Q: A phenylalanine sits in a loop between helices on our target, an ABM domain-containing protein from Novispirillum itersonii. The binder is an antibody Fv.

Target sequence: MDPVAHAVELSTFRARAGVSPAEIETAYTRIRQEYMPRQPGVIRHDWFCRADGVWVDLLVADSLAAAHQACAGWFDHPATQALMALMEPGSPQMGFWVPGPMPEFLTGG

Starting binder: VH: QVQLVQSGAEVKKPGSSVKVSCKASGYTFTDYFIHWVRQAPGQGLEWMGWIFPGTGYTQYNEKFKGRVTITADKSTSTAYMELSSLRSEDTAVYYCARIPNLSFYWGQGTTVTVSS VL: DIQMTQSPSSLSASVGDRVTITCKASQNGSSAVAWYQQKPGKAPKSLISSISNRASGVPSRFSGSGSGTDFTLTISSLQPEDFATYFCQQFGLLTTTFGQGTKVEIK

Structure prediction before any mutation:
Amino acid sequence: MDPVAHAVELSTFRARAGVSPAEIETAYTRIRQEYMPRQPGVIRHDWFCRADGVWVDLLVADSLAAAHQACAGWFDHPATQALMALMEPGSPQMGFWVPGPMPEFLTGG
Amino acid sequence: QVQLVQSGAEVKKPGSSVKVSCKASGYTFTDYFIHWVRQAPGQGLEWMGWIFPGTGYTQYNEKFKGRVTITADKSTSTAYMELSSLRSEDTAVYYCARIPNLSFYWGQGTTVTVSS
Amino acid sequence: DIQMTQSPSSLSASVGDRVTITCKASQNGSSAVAWYQQKPGKAPKSLISSISNRASGVPSRFSGSGSGTDFTLTISSLQPEDFATYFCQQFGLLTTTFGQGTKVEIK
Repeated sequence: MDPVAHAVELSTFRARAGVSPAEIETAYTRIRQEYMPRQPGVIRHDWFCRADGVWVDLLVADSLAAAHQACAGWFDHPATQALMALMEPGSPQMGFWVPGPMPEFLTGG
Repeated sequence: QVQLVQSGAEVKKPGSSVKVSCKASGYTFTDYFIHWVRQAPGQGLEWMGWIFPGTGYTQYNEKFKGRVTITADKSTSTAYMELSSLRSEDTAVYYCARIPNLSFYWGQGTTVTVSS
Repeated sequence: DIQMTQSPSSLSASVGDRVTITCKASQNGSSAVAWYQQKPGKAPKSLISSISNRASGVPSRFSGSGSGTDFTLTISSLQPEDFATYFCQQFGLLTTTFGQGTKVEIK
């Protein structure tokens, strides 16, 4: 119905040496079960791994404020802290975006 | 209730080492980061590093690289910070903390004085 | 790393005044900001976590707000016990940085 203006938080990281993809998946599953359902305005939280081992963490929210709040609350929860502990120091990068012009191929569907 | 109780004050000579303990209680020790922060007299707060006791993983402020070691003992729920090759500039109050969390999660502080 | 620039470095105020302290992060991408109160000879005391969440037992006159790179601590009506130094702290995913502090003094 409504092409709601969403905000996106996207972060990237590498796992610490010796951390398996399965450990990262387990940590994300716990976040999906225990943390994200309690975050007002979060529409979607997804994660991906690139062939060279870089992980992408995508959070879609219904406002920039909701995205910031979900990320700010991240530090007070054991599930999110367990994931952060698996990240290689110096590797995390994080950013916030709002919608740009809609590409024509997405609107023609 | 969450408590972080630190070891007592220390007076050290330059070139020596100090190891400060931080005993945690009132929560699951392995679920949360423990950070170490220091404050020289009249100065602001300076982050030194963290440990995640559940894995033993650490990260250190590069300023202290090679001089700081943070460890944890899960059986006693105690974190430790050891700073080696002490200098007079290392005179400070050293805190452990679960940050950024509720107001009750800082240790009481450990004064370390480095003097000849 | 992200640096936090806190302003003002000090201010003088009277009981009852509204006080505003700001922190600015050097780049967008900050995930959490906390605020601490410290009195001489004491450990820092948490006031605000997650930008705007008051810690247990913190009076409602303290509030936090902000987004992006700009964050604010407000004391809506200053009380005698509020004369102290205030620090902001920014967390990225694994990094943490403190502001230099703001000393709130009696006028």

How do they meet?

A: Every structure here, and every gain, loss or tie, is a computational estimate rather than a measurement. Numbering is sequential along each chain; binder residues are marked VH or VL, and unmarked ones are the target's. That phenylalanine, F75, lies against VH CDR3 and the VL loops. VH also covers the helix carrying Q81, M84 and A85, while VL CDR3 reaches M87 and P92. The starting binder is our first lead.

Q: VL L93 rests against M87 and P92. If the binder carried VL L93V, would its predicted binding get stronger?

A: No, it would stay about the same. Valine keeps those contacts and adds M84, so a shorter hydrophobic side chain seems adequate.

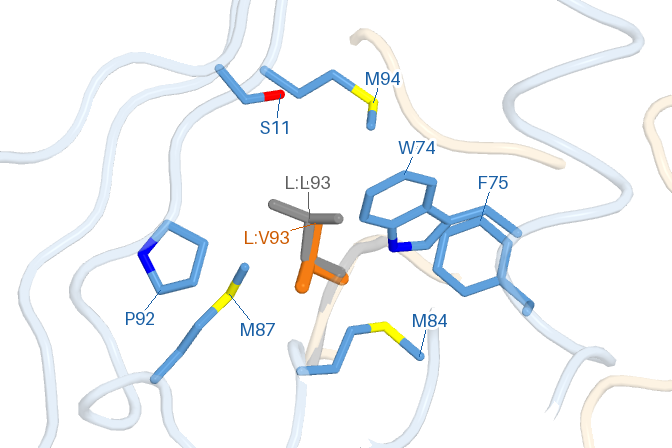
VL L93V near M84, M87 and P92, with the old side chain gray, the new one orange and target residues blue. Each close-up shows one of several predicted models, with close polar atoms joined by dashes; the text counts only contacts that most of the models share.

Q: VH F33 lies against Q81, M84 and A85, with a backbone hydrogen bond to Q81; VH T55 grazes A85. What is the predicted verdict on VH F33W+T55I: tighter, looser or the same?

A: Far looser, with no reliable placement on the target. Tryptophan may crowd the helix, but either change could be responsible.

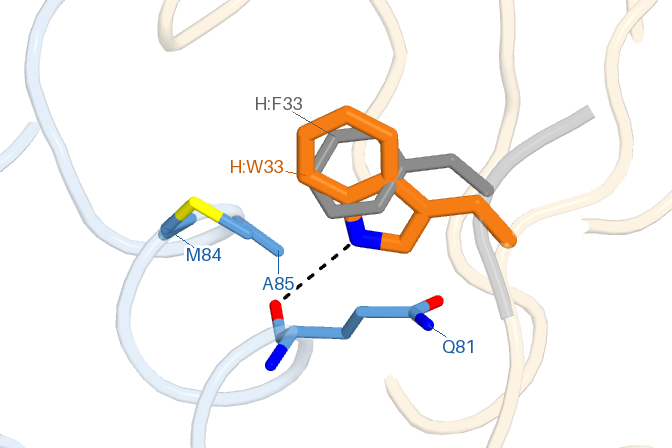
VH F33W beside Q81, M84 and A85.

Q: VH Y57 contacts R16 and V19, and VL L93 contacts M87 and P92. With VH Y57F plus VL L93F, is modelled binding tightened or loosened?

A: Seemingly neither. VH F57 keeps the same neighbours, suggesting the hydroxyl is dispensable, while VL F93 trades M87 for M84 and M94.

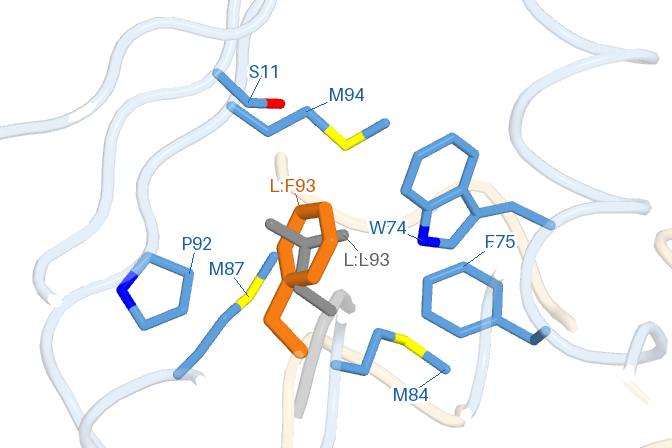
VL L93F among M84, M87, P92 and M94.

Q: Would VH Y57R, replacing that ring against R16 and V19, strengthen predicted binding?

A: No, it would weaken instead. The arginine brings a positive charge close to R16. Repulsion and lost ring packing probably outweigh gains elsewhere, including a hydrogen bond from VH S103 to D76.

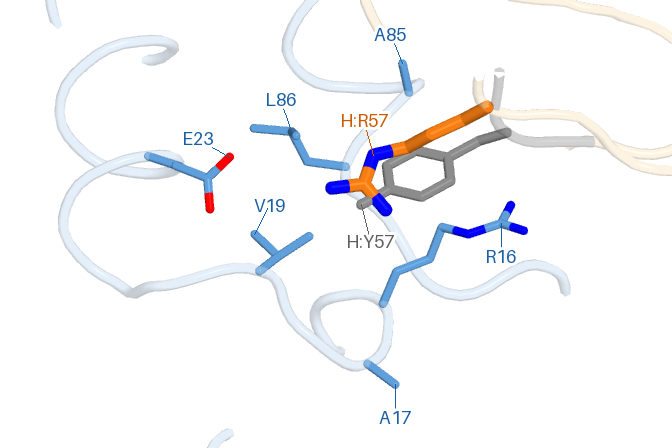
VH Y57R near R16 and V19.

Q: VL N28 has no lasting target contact, while VL L94 nestles against M84, M87 and P92. What is the computed verdict on VL N28R+L94Y?

A: Far looser, and the complex is too uncertain to read contacts from. Tyrosine may fit leucine's hydrophobic niche poorly, though this round cannot separate the changes.

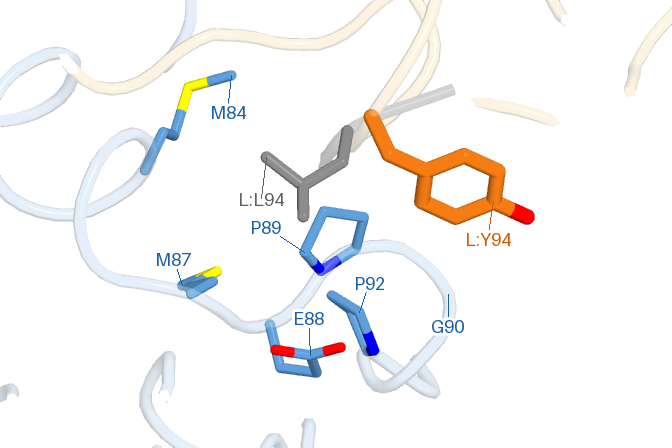
VL L94Y near M84, M87 and P92.

Q: VH F33 sits on Q81, M84 and A85, and VH Y57 on R16 and V19. Does VH F33M+Y57H tighten or loosen predicted binding?

A: It tightens it, by the look of it, and becomes the current lead. VH M33 keeps Q81, its backbone bond and M84. VH H57 stays against R16 and swaps V19 for A85, which VH W50 now also contacts. A flexible methionine and a compact, mostly uncharged ring may settle better around the helix, but neither earns the credit alone.

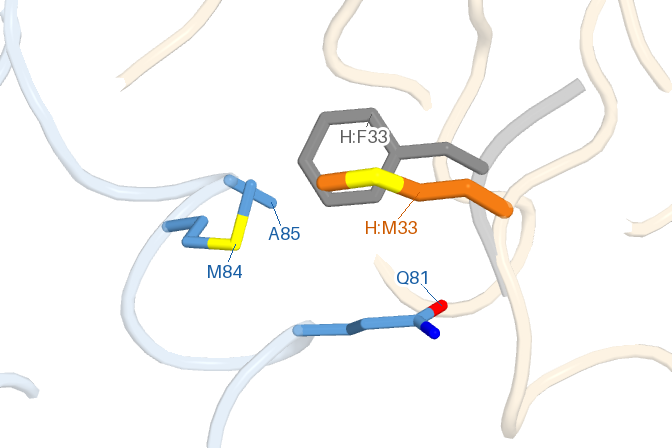
VH F33M beside Q81, M84 and A85.

Q: Given that VH W50 now leans on A85, would VH W50Y make predicted binding stronger?

A: No, weaker. Tyrosine loses A85 and only brushes R16 and M84. The broader tryptophan ring probably covers this hydrophobic stretch better.

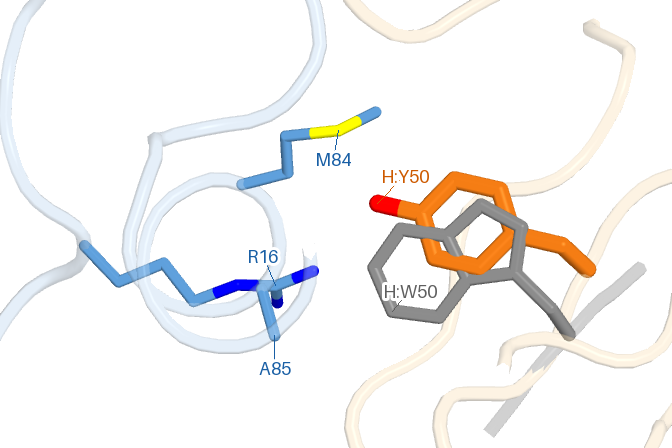
VH W50Y near R16, M84 and A85.

Q: VL S52 only skims Q69. Is VL S52R predicted to be tighter, looser or the same?

A: The same. Arginine also just skims Q69, apparently finding no useful partner at this edge.

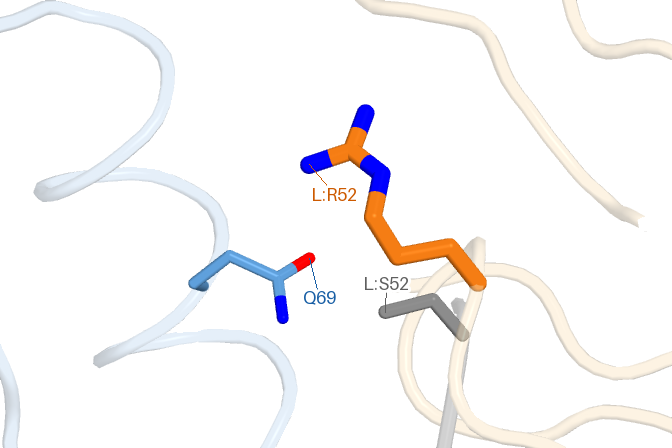
VL S52R near Q69.

Q: VH D31 touches P78, and VH T58 makes a backbone hydrogen bond to R16. With VH D31N+T58I, is modelled binding tightened or loosened?

A: Loosened, it appears. Both contacts survive, though VH N101 loses a backbone hydrogen bond to D76. Removing a negative charge near R30 might matter, but the contacts do not establish a cause or single out either change.

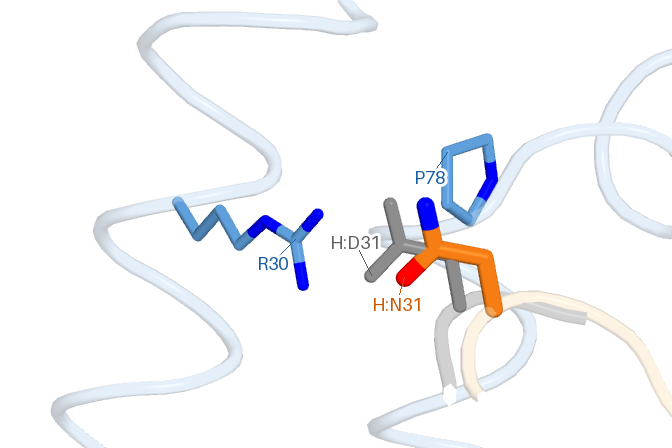
VH D31N near R30 and P78.

Q: VL G29 lightly brushes M94 and F96. If the binder carried VL G29I, would we expect stronger binding?

A: No, about the same. Isoleucine finds no consistent contact, so its added hydrophobic surface seems to go unused.

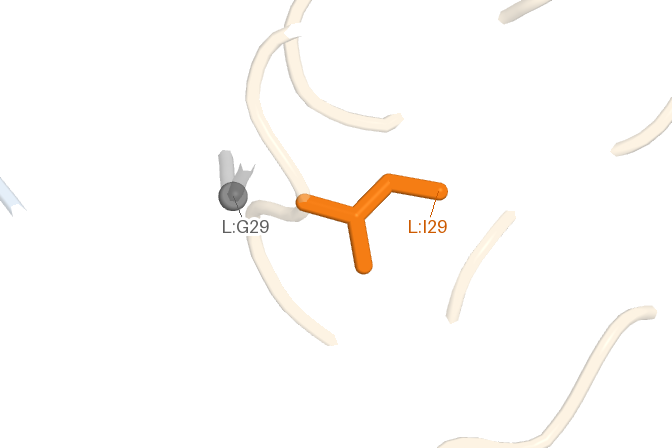
VL G29I, with no target residue close enough to be drawn.

Q: VL S30 lies against F75. What is the predicted verdict on VL S30R?

A: The same binding. Arginine keeps F75 and reaches M94, but forms no salt bridge that might repay bringing a charge against these hydrophobic residues.

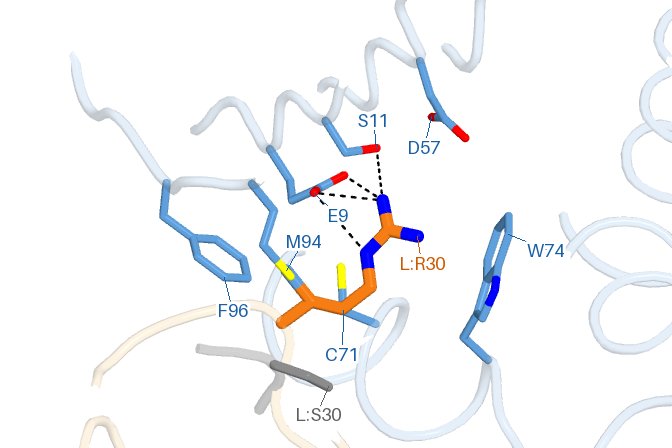
VL S30R near E9, D57, M94 and F96.

Q: VH M33 contacts Q81 and M84 and keeps the backbone bond to Q81. Does VH M33L tighten or loosen computed binding?

A: Seemingly neither. Leucine retains Q81 and the bond and touches F75, while VH W50 takes over M84. Either medium-sized hydrophobic residue appears to serve, and the lead keeps methionine.

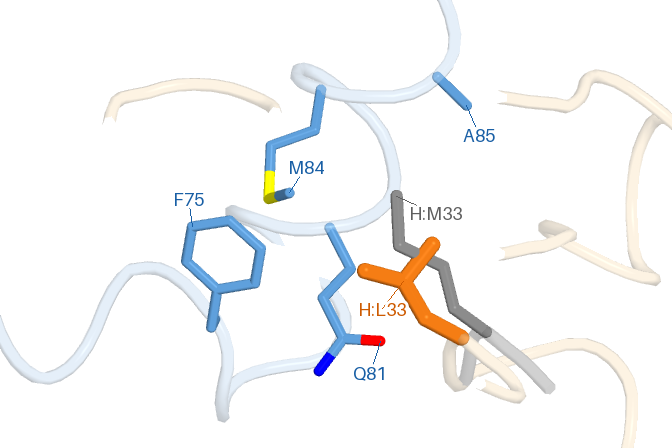
VH M33L among F75, Q81, M84 and A85.

Q: Would VL L94F, replacing the leucine against M84, M87 and P92, strengthen predicted binding?

A: No, it would weaken instead. Phenylalanine touches P92 and Q93 but loses both methionines. A rigid ring probably cannot tuck in where the branched leucine does.

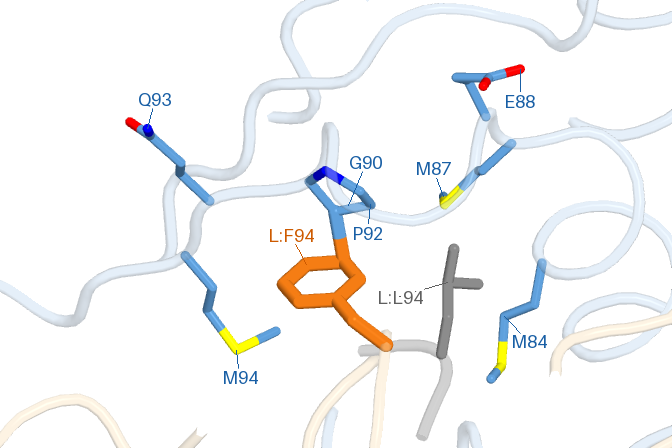
VL L94F near M84, M87, P92 and Q93.

Q: VL S50 touches A72, and VL L94 sits against M84, M87 and P92. Is VL S50F+L94Y modelled as tighter, looser or the same?

A: Looser. VL F50 spreads across H68, C71, A72, F75, M94 and F96, yet VL Y94 leaves M84 and M87, touching P89 and P92. Every design with a ring at VL 94 so far fares worse, making it the likelier culprit. The effect of VL S50F alone is unknown.

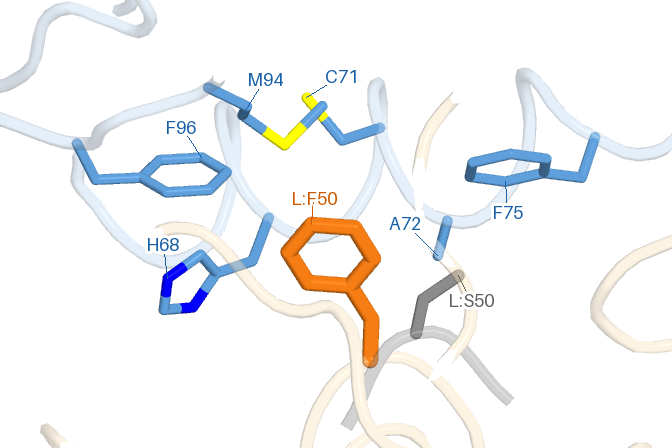
VL S50F near H68, A72, F75 and F96, with the old binder laid onto the new pose.

Q: VH I99 makes no sustained contact with the target. With VH I99V, is predicted binding tightened or loosened?

A: Tightened, by the look of it, and this becomes the current lead. Although smaller, valine reaches F75 and D76, and VH L102 gains G73. Trimming the side chain may let CDR3 sit closer to the target's loop.

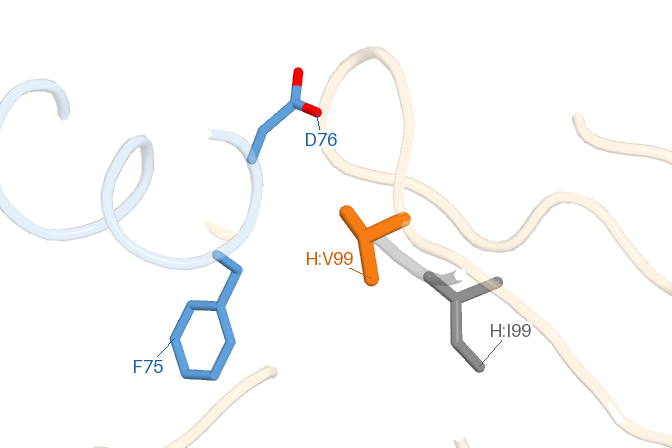
VH I99V beside F75 and D76.

Q: In the current lead, VL S31 just grazes H68, Q69 and A72. Would VL S31N make computed binding stronger?

A: No, it would stay about the same. Asparagine rests against H68, but that small polar contact seems to add little.

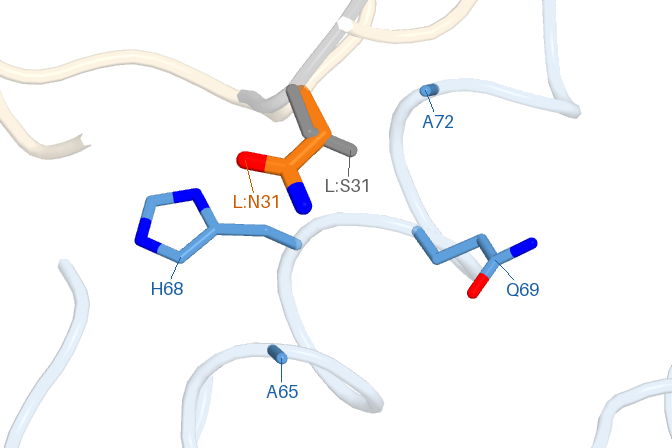
VL S31N near H68, Q69 and A72.

Q: VH L102 lies against A72, G73 and D76. What is the predicted verdict on VH L102R?

A: The same, so leucine stays. Arginine keeps A72 and G73, forms a salt bridge and a backbone hydrogen bond with D76, and hydrogen bonds to Q39 and the Q69 backbone. However, VH N101 loses its bond to D76. That loss and the cost of stripping water from charged groups may cancel the gains.

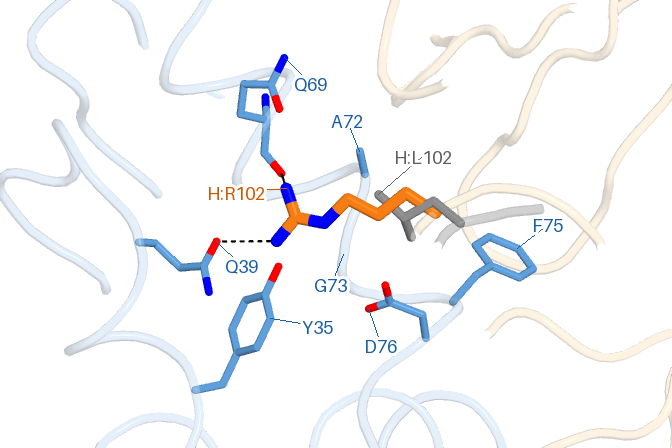
VH L102R among Q39, Q69, A72, G73 and D76.

Q: VH P100 now makes only glancing contact with D76. Does VH P100L tighten or loosen modelled binding?

A: It appears to tighten it, and becomes the current lead. Leucine likewise only grazes D76, while VH M33 gains A85. Removing proline's backbone constraint may help the loop settle, since direct contacts do not explain the improvement.

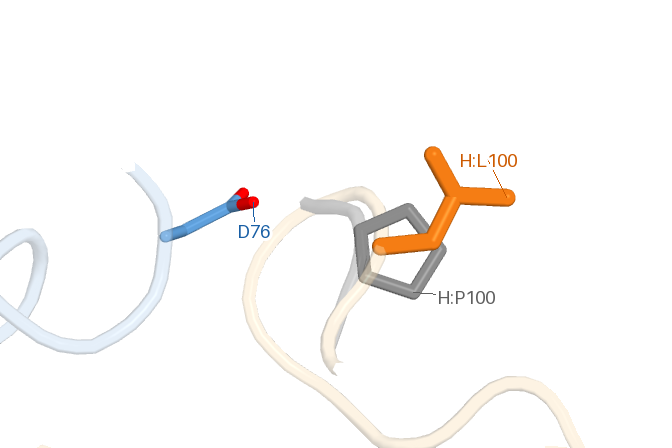
VH P100L near D76.

Q: Which design comes out best overall?

A: The one carrying VH F33M+Y57H+I99V+P100L, with VL unchanged. It is predicted to bind far better than the start, with a confidently modelled interface.

Final binder: VH: QVQLVQSGAEVKKPGSSVKVSCKASGYTFTDYMIHWVRQAPGQGLEWMGWIFPGTGHTQYNEKFKGRVTITADKSTSTAYMELSSLRSEDTAVYYCARVLNLSFYWGQGTTVTVSS VL: DIQMTQSPSSLSASVGDRVTITCKASQNGSSAVAWYQQKPGKAPKSLISSISNRASGVPSRFSGSGSGTDFTLTISSLQPEDFATYFCQQFGLLTTTFGQGTKVEIK

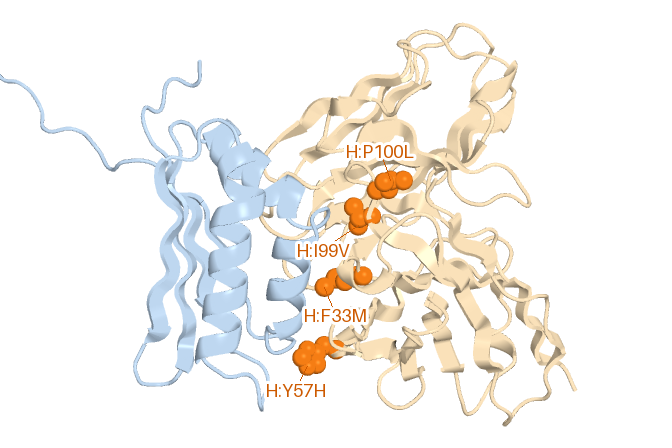
The whole final complex, with the target pale blue, the binder pale orange and side chains that differ from the start as orange spheres.

Q: What does this target want from a binder?

A: The predictions favor close-fitting, mostly uncharged side chains. Along the Q81 to A85 stretch, they favor methionine or leucine at VH 33, backed by VH W50 and VH F52. Beside R16, they favor a ring at VH 57; histidine, carried forward together with VH M33, also hydrogen bonds to the A85 backbone in the final model. VH D31 at P78 and VH T58 at R16 are best kept, since changing them together is unfavorable.

At F75 and D76, the preferred CDR3 has a small valine at VH 99 and leucine instead of proline at VH 100, with VH N101 and VH L102 making backbone hydrogen bonds to D76. VL F91 also covers F75. The niche formed by M84, M87 and P92 favors leucine at VL 94, whereas VL 93 seems to accept hydrophobic residues of varied size.

The predictions argue against a positive charge beside R16, rings at VL 94, tyrosine at VH 50 and, less certainly, tryptophan at VH 33. Arginine at VL 30, VL 52 or VH 102 brings no expected gain, even when it adds contacts.